# Designing a minibinder against RcsB

The target was the transcriptional regulatory protein RcsB from Achromobacter.

Target sequence: MRVIAIDDHPLILAGIEQIVNDQPDTRLVGRASTIAELRDLLATTACDVLIADYSLPREDSADGLSLLRQLQRQYPDLKIIVLTMLDNAALIRVIMNSGVAALVSKRDPLNHISIALQSLRGGLTYQSPTMQSLLGESRHAVAGGTLSGREIEVLRLFAAGMSMTEVANKVNRTVKTASAHKVSAMRKLGVKNDSELHAALRDLRLL

Starting binder sequence: MSRFPKKDRRYIELFEEFLRDYKDVKREYERSGGKDEYLRFILRRYEDVYDWAFDNFGEILPSEVIEEFRRLYEEAMR

Structure prediction before any mutation:
Amino acid sequence: MRVIAIDDHPLILAGIEQIVNDQPDTRLVGRASTIAELRDLLATTACDVLIADYSLPREDSADGLSLLRQLQRQYPDLKIIVLTMLDNAALIRVIMNSGVAALVSKRDPLNHISIALQSLRGGLTYQSPTMQSLLGESRHAVAGGTLSGREIEVLRLFAAGMSMTEVANKVNRTVKTASAHKVSAMRKLGVKNDSELHAALRDLRLL
Amino acid sequence: MSRFPKKDRRYIELFEEFLRDYKDVKREYERSGGKDEYLRFILRRYEDVYDWAFDNFGEILPSEVIEEFRRLYEEAMR
């Protein structure tokens, strides 16, 4: 089983490498720290499994869900393990429903990557304990849809303390359009007001 | 460093690189007077990677390496 991992921290990639290479008949065949490096690796390297941090910095304004869907369309046999600190239950439900093979929290011990790889060999999906708990919390919630790159940029600038007028100017849009992006993003995250939004953005860590 | 096997030295080097980046962001945040919310968000990410390293590497690296990680952290954040 040939594995590629993407994460923007070399220390995390080193830990992933050790866990993957300790698995029988499994090896890490590539490492990436950016989406551009990942695209080059996938184009030039045979790969069965991708271990991906959902919350990578976005240079091209694409959101993480758009990337996952694009990779699944372009590489239909690729199994994706999402490894992330993300703990928004509504967004975790959306990621689960996107068809990823496994959800593993970085808050769970690294051996859950080994369990995920073993589950994928058996044709099963896998969710680490923290992800199971979050999915239990969200089973009655209806939230979803794709956060666009523009929506993410608006949220990030708003979290940085900019007014919506300043955000609109920064993204070269009207205040009405920028505010619509904020409202759309809030709906997709399942938050109802700015207080909840600030809490969610702090907990998401990459917006 | 020569007292650690080559594999363990690789982890120590990666942790040192991480700490340099973390210290640089912390210093920039302090220059802002502790008021830059984006830098505070980025600092929280470094804090999470630090916690992740101690939570996970204790099971895959020798205790001497983990002790060296702690020593380097204390020195860097003094």

All structures and changes in binding described here were predicted by computer, not measured in the lab.

## Trial 1: Y11L/R45A

Y11L/R45A ranked far worse than the starting binder, which remained the working design. Binder Tyr11, on helix 1, had rested against target Ala14 and hydrogen-bonded to its backbone and to target Gln18. Binder Arg45, on helix 2, had formed a salt bridge with target Asp8. Leucine and alanine side chains can make none of these polar bonds, and the variant could not be placed reliably on the target. Either change, or both, could have been responsible.

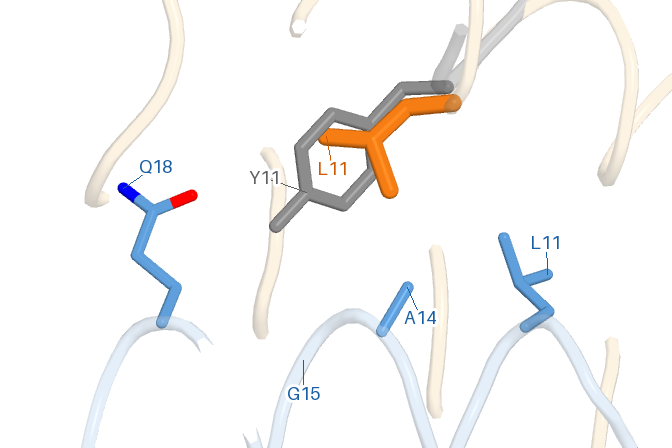
Y11L near target Ala14 and Gln18, with the variant laid onto the earlier pose, the old side chain in gray, the new one in orange and target residues in blue. Each close-up shows one of several predicted models, with close polar atoms joined by dashes; some don't hold up in repeat predictions, and the text doesn't count them.

## Trial 2: K7S/Y38E/V49Y

With K7S/Y38E/V49Y, predicted binding was much weaker, and the changes were dropped. Binder Lys7 had only grazed target Gln18, and binder Tyr38 had no consistent partner, whereas binder Val49 had nestled against target His9 and Ile12. A tyrosine may have been too bulky for the valine's place. With three changes and no dependable model of the complex, that remained a guess.

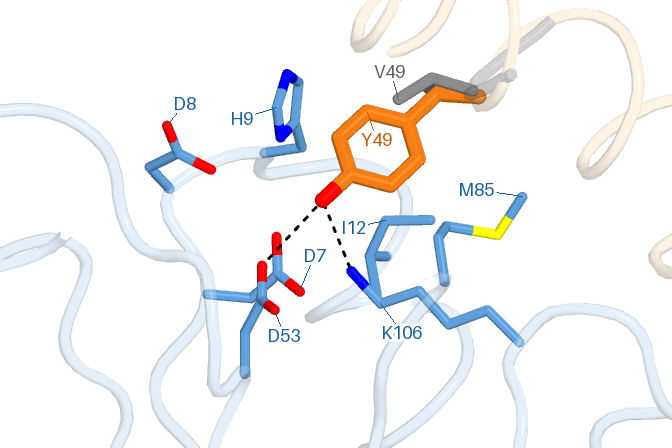
V49Y among target residues including Asp8, His9, Ile12 and Met85.

## Trial 3: Y11S/I60S

Y11S/I60S scored far below the working design and was discarded. Binder Tyr11 had engaged target Ala14 and Gln18, and binder Ile60, on helix 2, had leaned on the same glutamine. The variant had no trustworthy bound position. Two small polar serines probably left this target helix poorly covered, although their effects could not be separated.

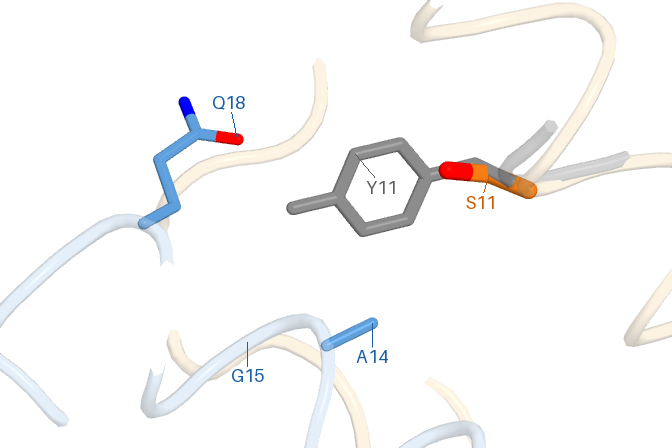
Y11S laid onto the earlier pose, beside target Ala14, Gly15 and Gln18.

## Trial 4: L61S

The single change L61S ranked far worse and was not kept. Binder Leu61 lay in a loop and had no lasting contact with the target, so the contacts did not explain why the variant lost a well-defined binding mode. The leucine may have helped hold the binder's own helices in place.

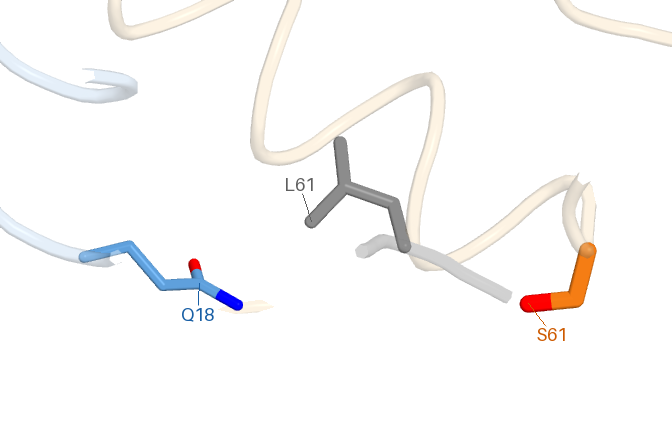
L61S superimposed on the earlier pose, with target Gln18.

## Trial 5: R45L

R45L made predicted binding much weaker, leaving the working design unchanged. Leucine removed the positive charge that binder Arg45 had paired with target Asp8, and no reliable complex emerged. Here the arginine was replaced alone, so the result suggested that its charge and reach mattered at this acidic spot. Its loss might also have been enough to account for trial 1.

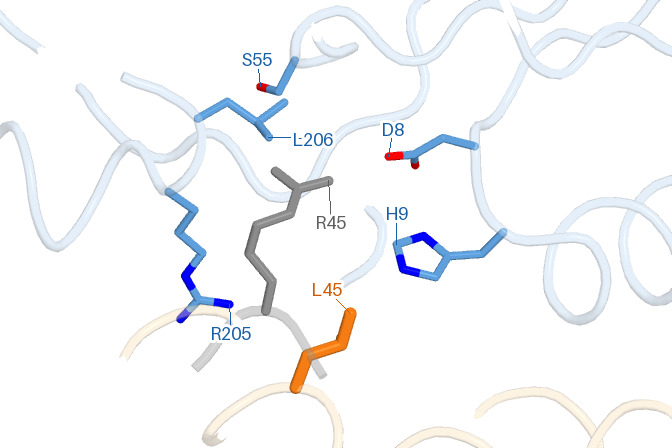
R45L laid onto the earlier pose, near target Asp8, His9 and Ser55.

## Trial 6: F41W

F41W scored above the starting binder and became the working design. On helix 2, binder Phe41 had lain against target Arg205, while the tryptophan lay against target Arg202. Binder Lys7 also gained a hydrogen bond to target Gln18. An indole offers a broader face than a phenyl ring, which may have suited the long arginine side chains in this region.

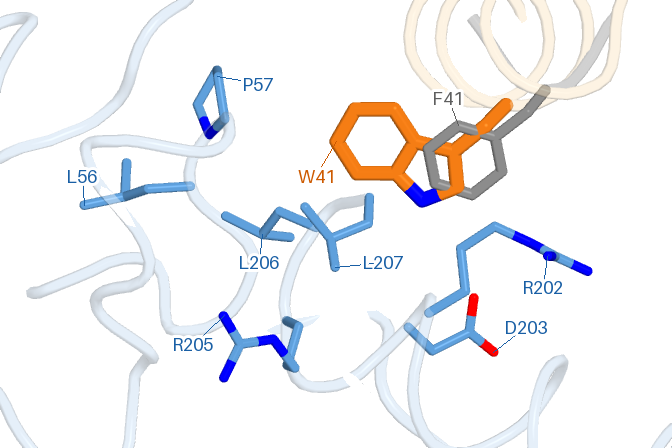
F41W with target Pro57, Arg202, Asp203 and Arg205.

## Trial 7: Y11F/W52I

Predicted binding was stronger with Y11F/W52I, and both changes were carried forward. Binder Phe11 gave up the tyrosine's hydrogen bonds but laid its ring across target Ala14, Gly15 and Gln18. Binder Ile52 kept the tryptophan's contacts with target Ile12, Lys106 and Leu110 and added Met85.

Nearby, binder Asn56 moved its hydrogen bond from the backbone of target Leu110 to that of Lys106 and came against target Asp108 and Pro109. Binder Lys7 lost its bond to target Gln18, and binder Phe15 lost contact with target Leu11. Neither change could be credited alone, but the design evidently needed neither the hydroxyl at position 11 nor a large ring at 52.

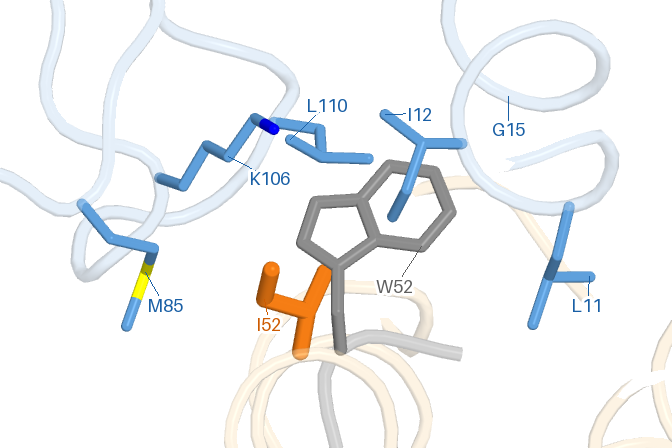
W52I with target Ile12, Met85, Lys106 and Leu110.

## Trial 8: I60F

I60F ranked better and joined the working design. Binder Ile60 had touched target Gly15 and Ile19, with a hydrogen bond from its backbone to target Gln18. Phenylalanine packed against all three. Glycine has no side chain and leaves a shallow hollow on a helix, which a flat ring plausibly covered more fully.

Binder Asn56 gained contact with target Leu110, and binder Glu59 reached target Pro109 and the backbone of Leu110. In exchange, binder Phe11 drew away from target Gln18, binder Ile52 left target Met85, and Asn56 lost its bond to the target's Lys106 backbone.

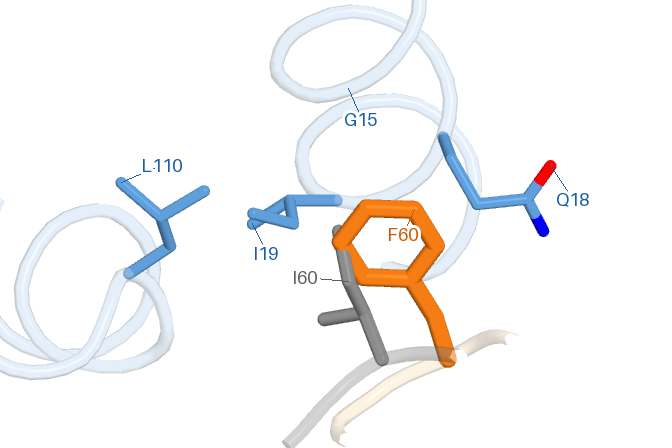
I60F beside target Gly15, Gln18, Ile19 and Leu110.

## Trial 9: E37Q

E37Q scored about level with the working design and was not adopted. Neither glutamate nor glutamine at this helix 2 position held a consistent contact with the target, which fitted the lack of response to removing the charge.

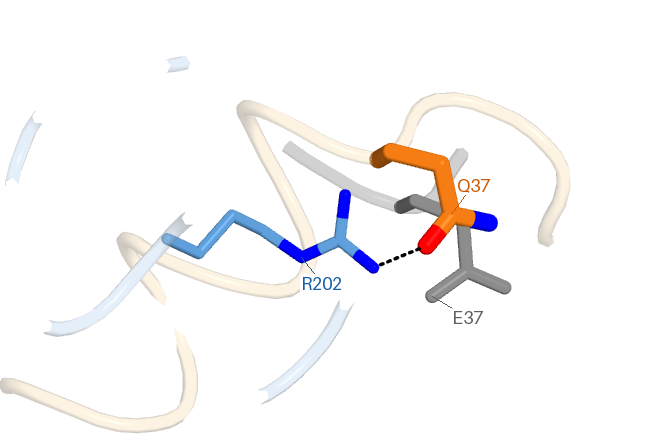
E37Q with target Arg202.

## Trial 10: Y38F

Y38F weakened predicted binding, so the tyrosine stayed. Binder Tyr38 had brushed target Pro57 and Arg58, whereas phenylalanine kept no regular contact. Binder Glu59 also stopped packing against target Leu110. The hydroxyl may have been useful at this edge of the interface, but such faint contacts offered little explanation.

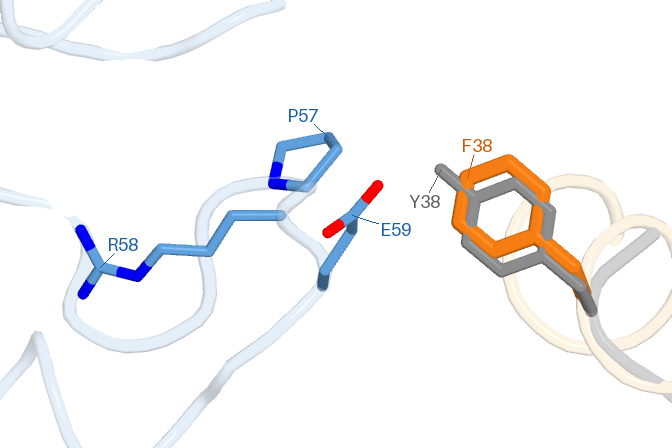
Y38F near target Pro57, Arg58 and Glu59.

## Trial 11: Y38W/I52R/F60Q

Y38W/I52R/F60Q ranked far worse and was set aside. Binder Trp38 found no stable partner. Binder Arg52 abandoned the isoleucine's contacts with target Ile12 and Lys106 and lay against target Arg107. Binder Gln60 still touched target Ile19 and bonded through its backbone to Gln18, but no longer covered Gly15.

Binder Glu59 also lost its hold on target Leu110 and Asn111. New contacts from binder Phe11, Phe18 and Trp41, to target Gln18, His9 and Arg205 respectively, did not compensate. A positive charge in a largely nonpolar site beside a lysine was one likely cost, and losing the ring at 60 another, though none of the changes was isolated.

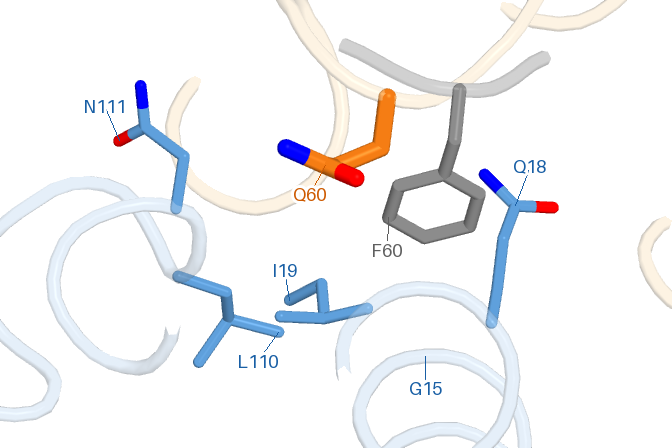
F60Q with target Gly15, Gln18, Ile19, Leu110 and Asn111.

## Trial 12: I52V

Predicted binding was essentially unchanged by I52V, and the working design kept isoleucine. Valine preserved the contacts with target Ile12 and Lys106 and also touched Leu110. Binder Asn56 regained its hydrogen bond to the backbone of target Lys106, while binder Arg45 lost one to the backbone of target Ser55. The site seemed to accept either branched nonpolar side chain.

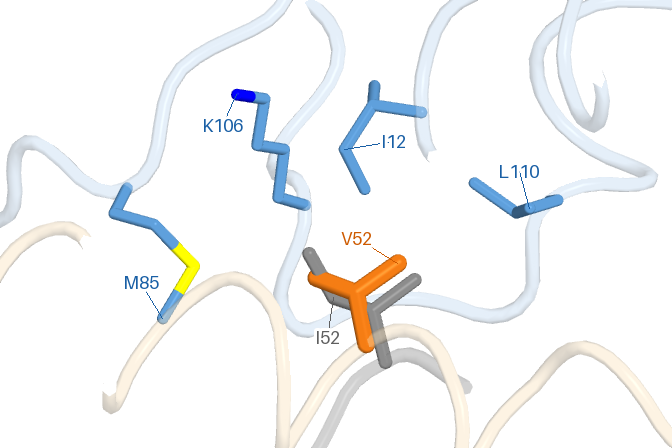
I52V among target Ile12, Met85, Lys106 and Leu110.

## Trial 13: E59D

E59D ranked about the same and was not carried forward. Binder Glu59 had packed against target Pro109 and Leu110 and hydrogen-bonded to the backbones of Leu110 and Asn111. The shorter aspartate merely skimmed Pro109. Those bonds apparently added little, perhaps because exposed polar groups can be satisfied about as well by water.

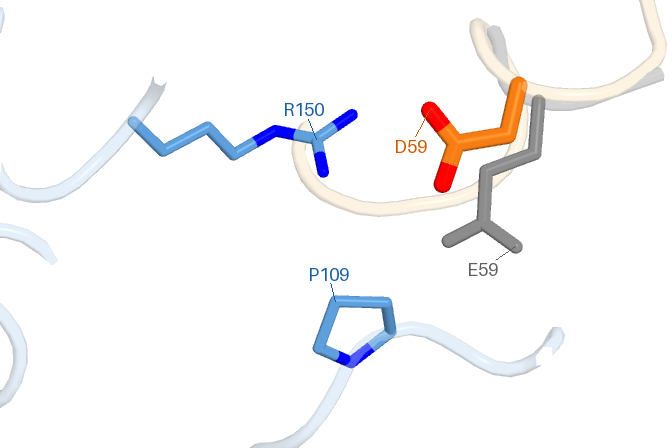
E59D with target Pro109 and Arg150, the old binder laid onto the new pose.

## Trial 14: R10Y/F18E/E59L

R10Y/F18E/E59L scored above the working design and replaced it. On helix 1, binder Phe18 had made only glancing contact with target His9. Glutamate there packed against target His9 and Leu11 and hydrogen-bonded to His9 and to the Leu11 backbone. Binder Tyr10 lightly touched target Ala14 and Arg31, where arginine had made no steady contact. Binder Leu59 traded the glutamate's contacts for packing against target Asn111.

Elsewhere, binder Val49 gained contact with target Leu11, binder Asn56 bonded to the target's Leu110 backbone, and binder Phe11 exchanged target Gly15 for Gln18. Binder Phe57 lost contact with target Leu110.

Target Leu11 sat in the first turn of a helix, where free backbone NH groups welcome a carboxylate. That made F18E an attractive explanation, but it was never tested alone.

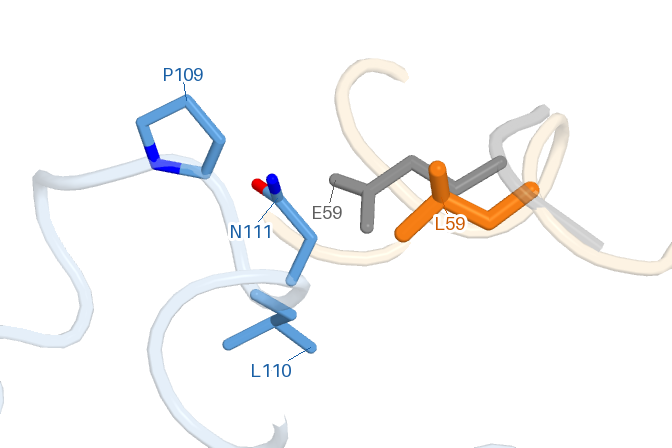
E59L beside target Pro109, Leu110 and Asn111.

## Trial 15: R44E/S63P

R44E/S63P left predicted binding about where it was, and neither change was kept. Binder Arg44 had formed a salt bridge with target Asp203, while glutamate found no partner, and binder Trp41 lost contact with target Pro57. Binder position 63, on helix 3, had no regular target contact as serine or proline. Unless the two changes offset each other, this salt bridge mattered much less than that of neighbouring Arg45.

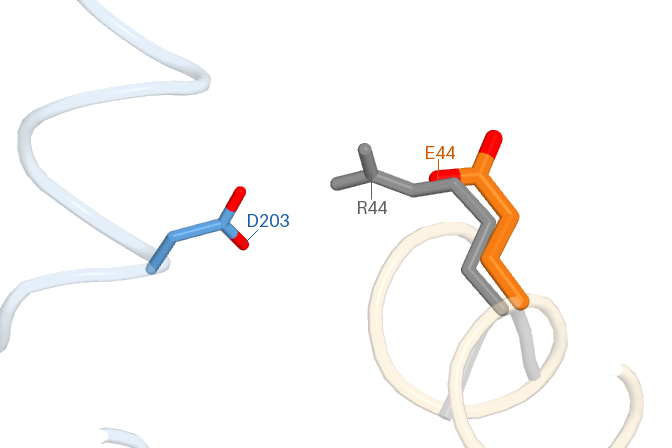
R44E with target Asp203.

## The resulting design: R10Y/Y11F/F18E/F41W/W52I/E59L/I60F

The best design came from trial 14 and included the changes from trials 6, 7 and 8. It ranked far better than the starting binder, and its interface was predicted with confidence.

Final binder sequence: MSRFPKKDRYFIELFEEELRDYKDVKREYERSGGKDEYLRWILRRYEDVYDIAFDNFGLFLPSEVIEEFRRLYEEAMR

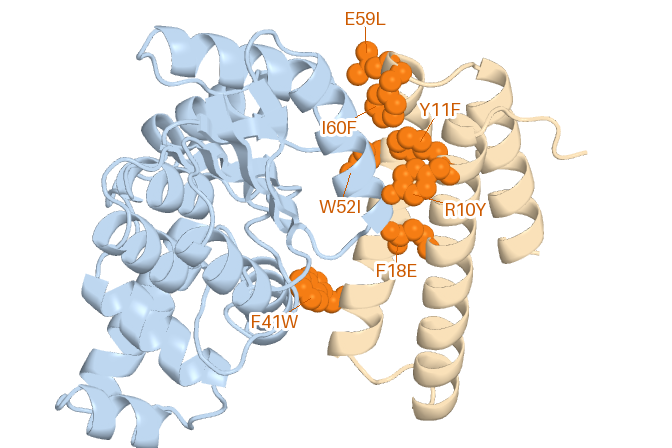
The whole final complex, with the target in pale blue, the binder in pale orange and side chains that differ from the start as orange spheres.

## What RcsB wants from a binder

The predictions favored arginine at binder position 45. In the final model it formed salt bridges with target Asp8 and Asp53 and bonded to the Ser55 backbone.

Along the target helix running from Pro10 to Ile19, they favored nonpolar cover. Binder Phe11, Phe57 and Phe60 lay over target Leu11, Ala14, Gly15, Gln18 and Ile19, with the clearest evidence for the ring at 60. Binder Leu14 and Phe15 added packing around target Leu11, though they, like Phe57, were never varied. Compact branched side chains suited the area around target Ile12: valine at binder position 49, and isoleucine or valine at 52.

Around this core, the predictions favored tryptophan at binder position 41, against target Pro57, Arg202 and Asp203. Binder Glu18, bonded to target His9 and the Leu11 backbone, was favored as part of a group of changes. Binder positions 37, 44, 59 and 63 tolerated the substitutions tried, although Glu37 was tested before it formed the salt bridge with target Arg202 seen in the final model.

The predictions argued against removing binder Arg45, putting serine in place of Leu61 or replacing Tyr38, even though the last two had little or no target contact when changed. On the less certain evidence of combined changes, they also disfavored losing the ring at binder position 11, a bulky residue at 49, a positive charge at 52 and a polar side chain at 60.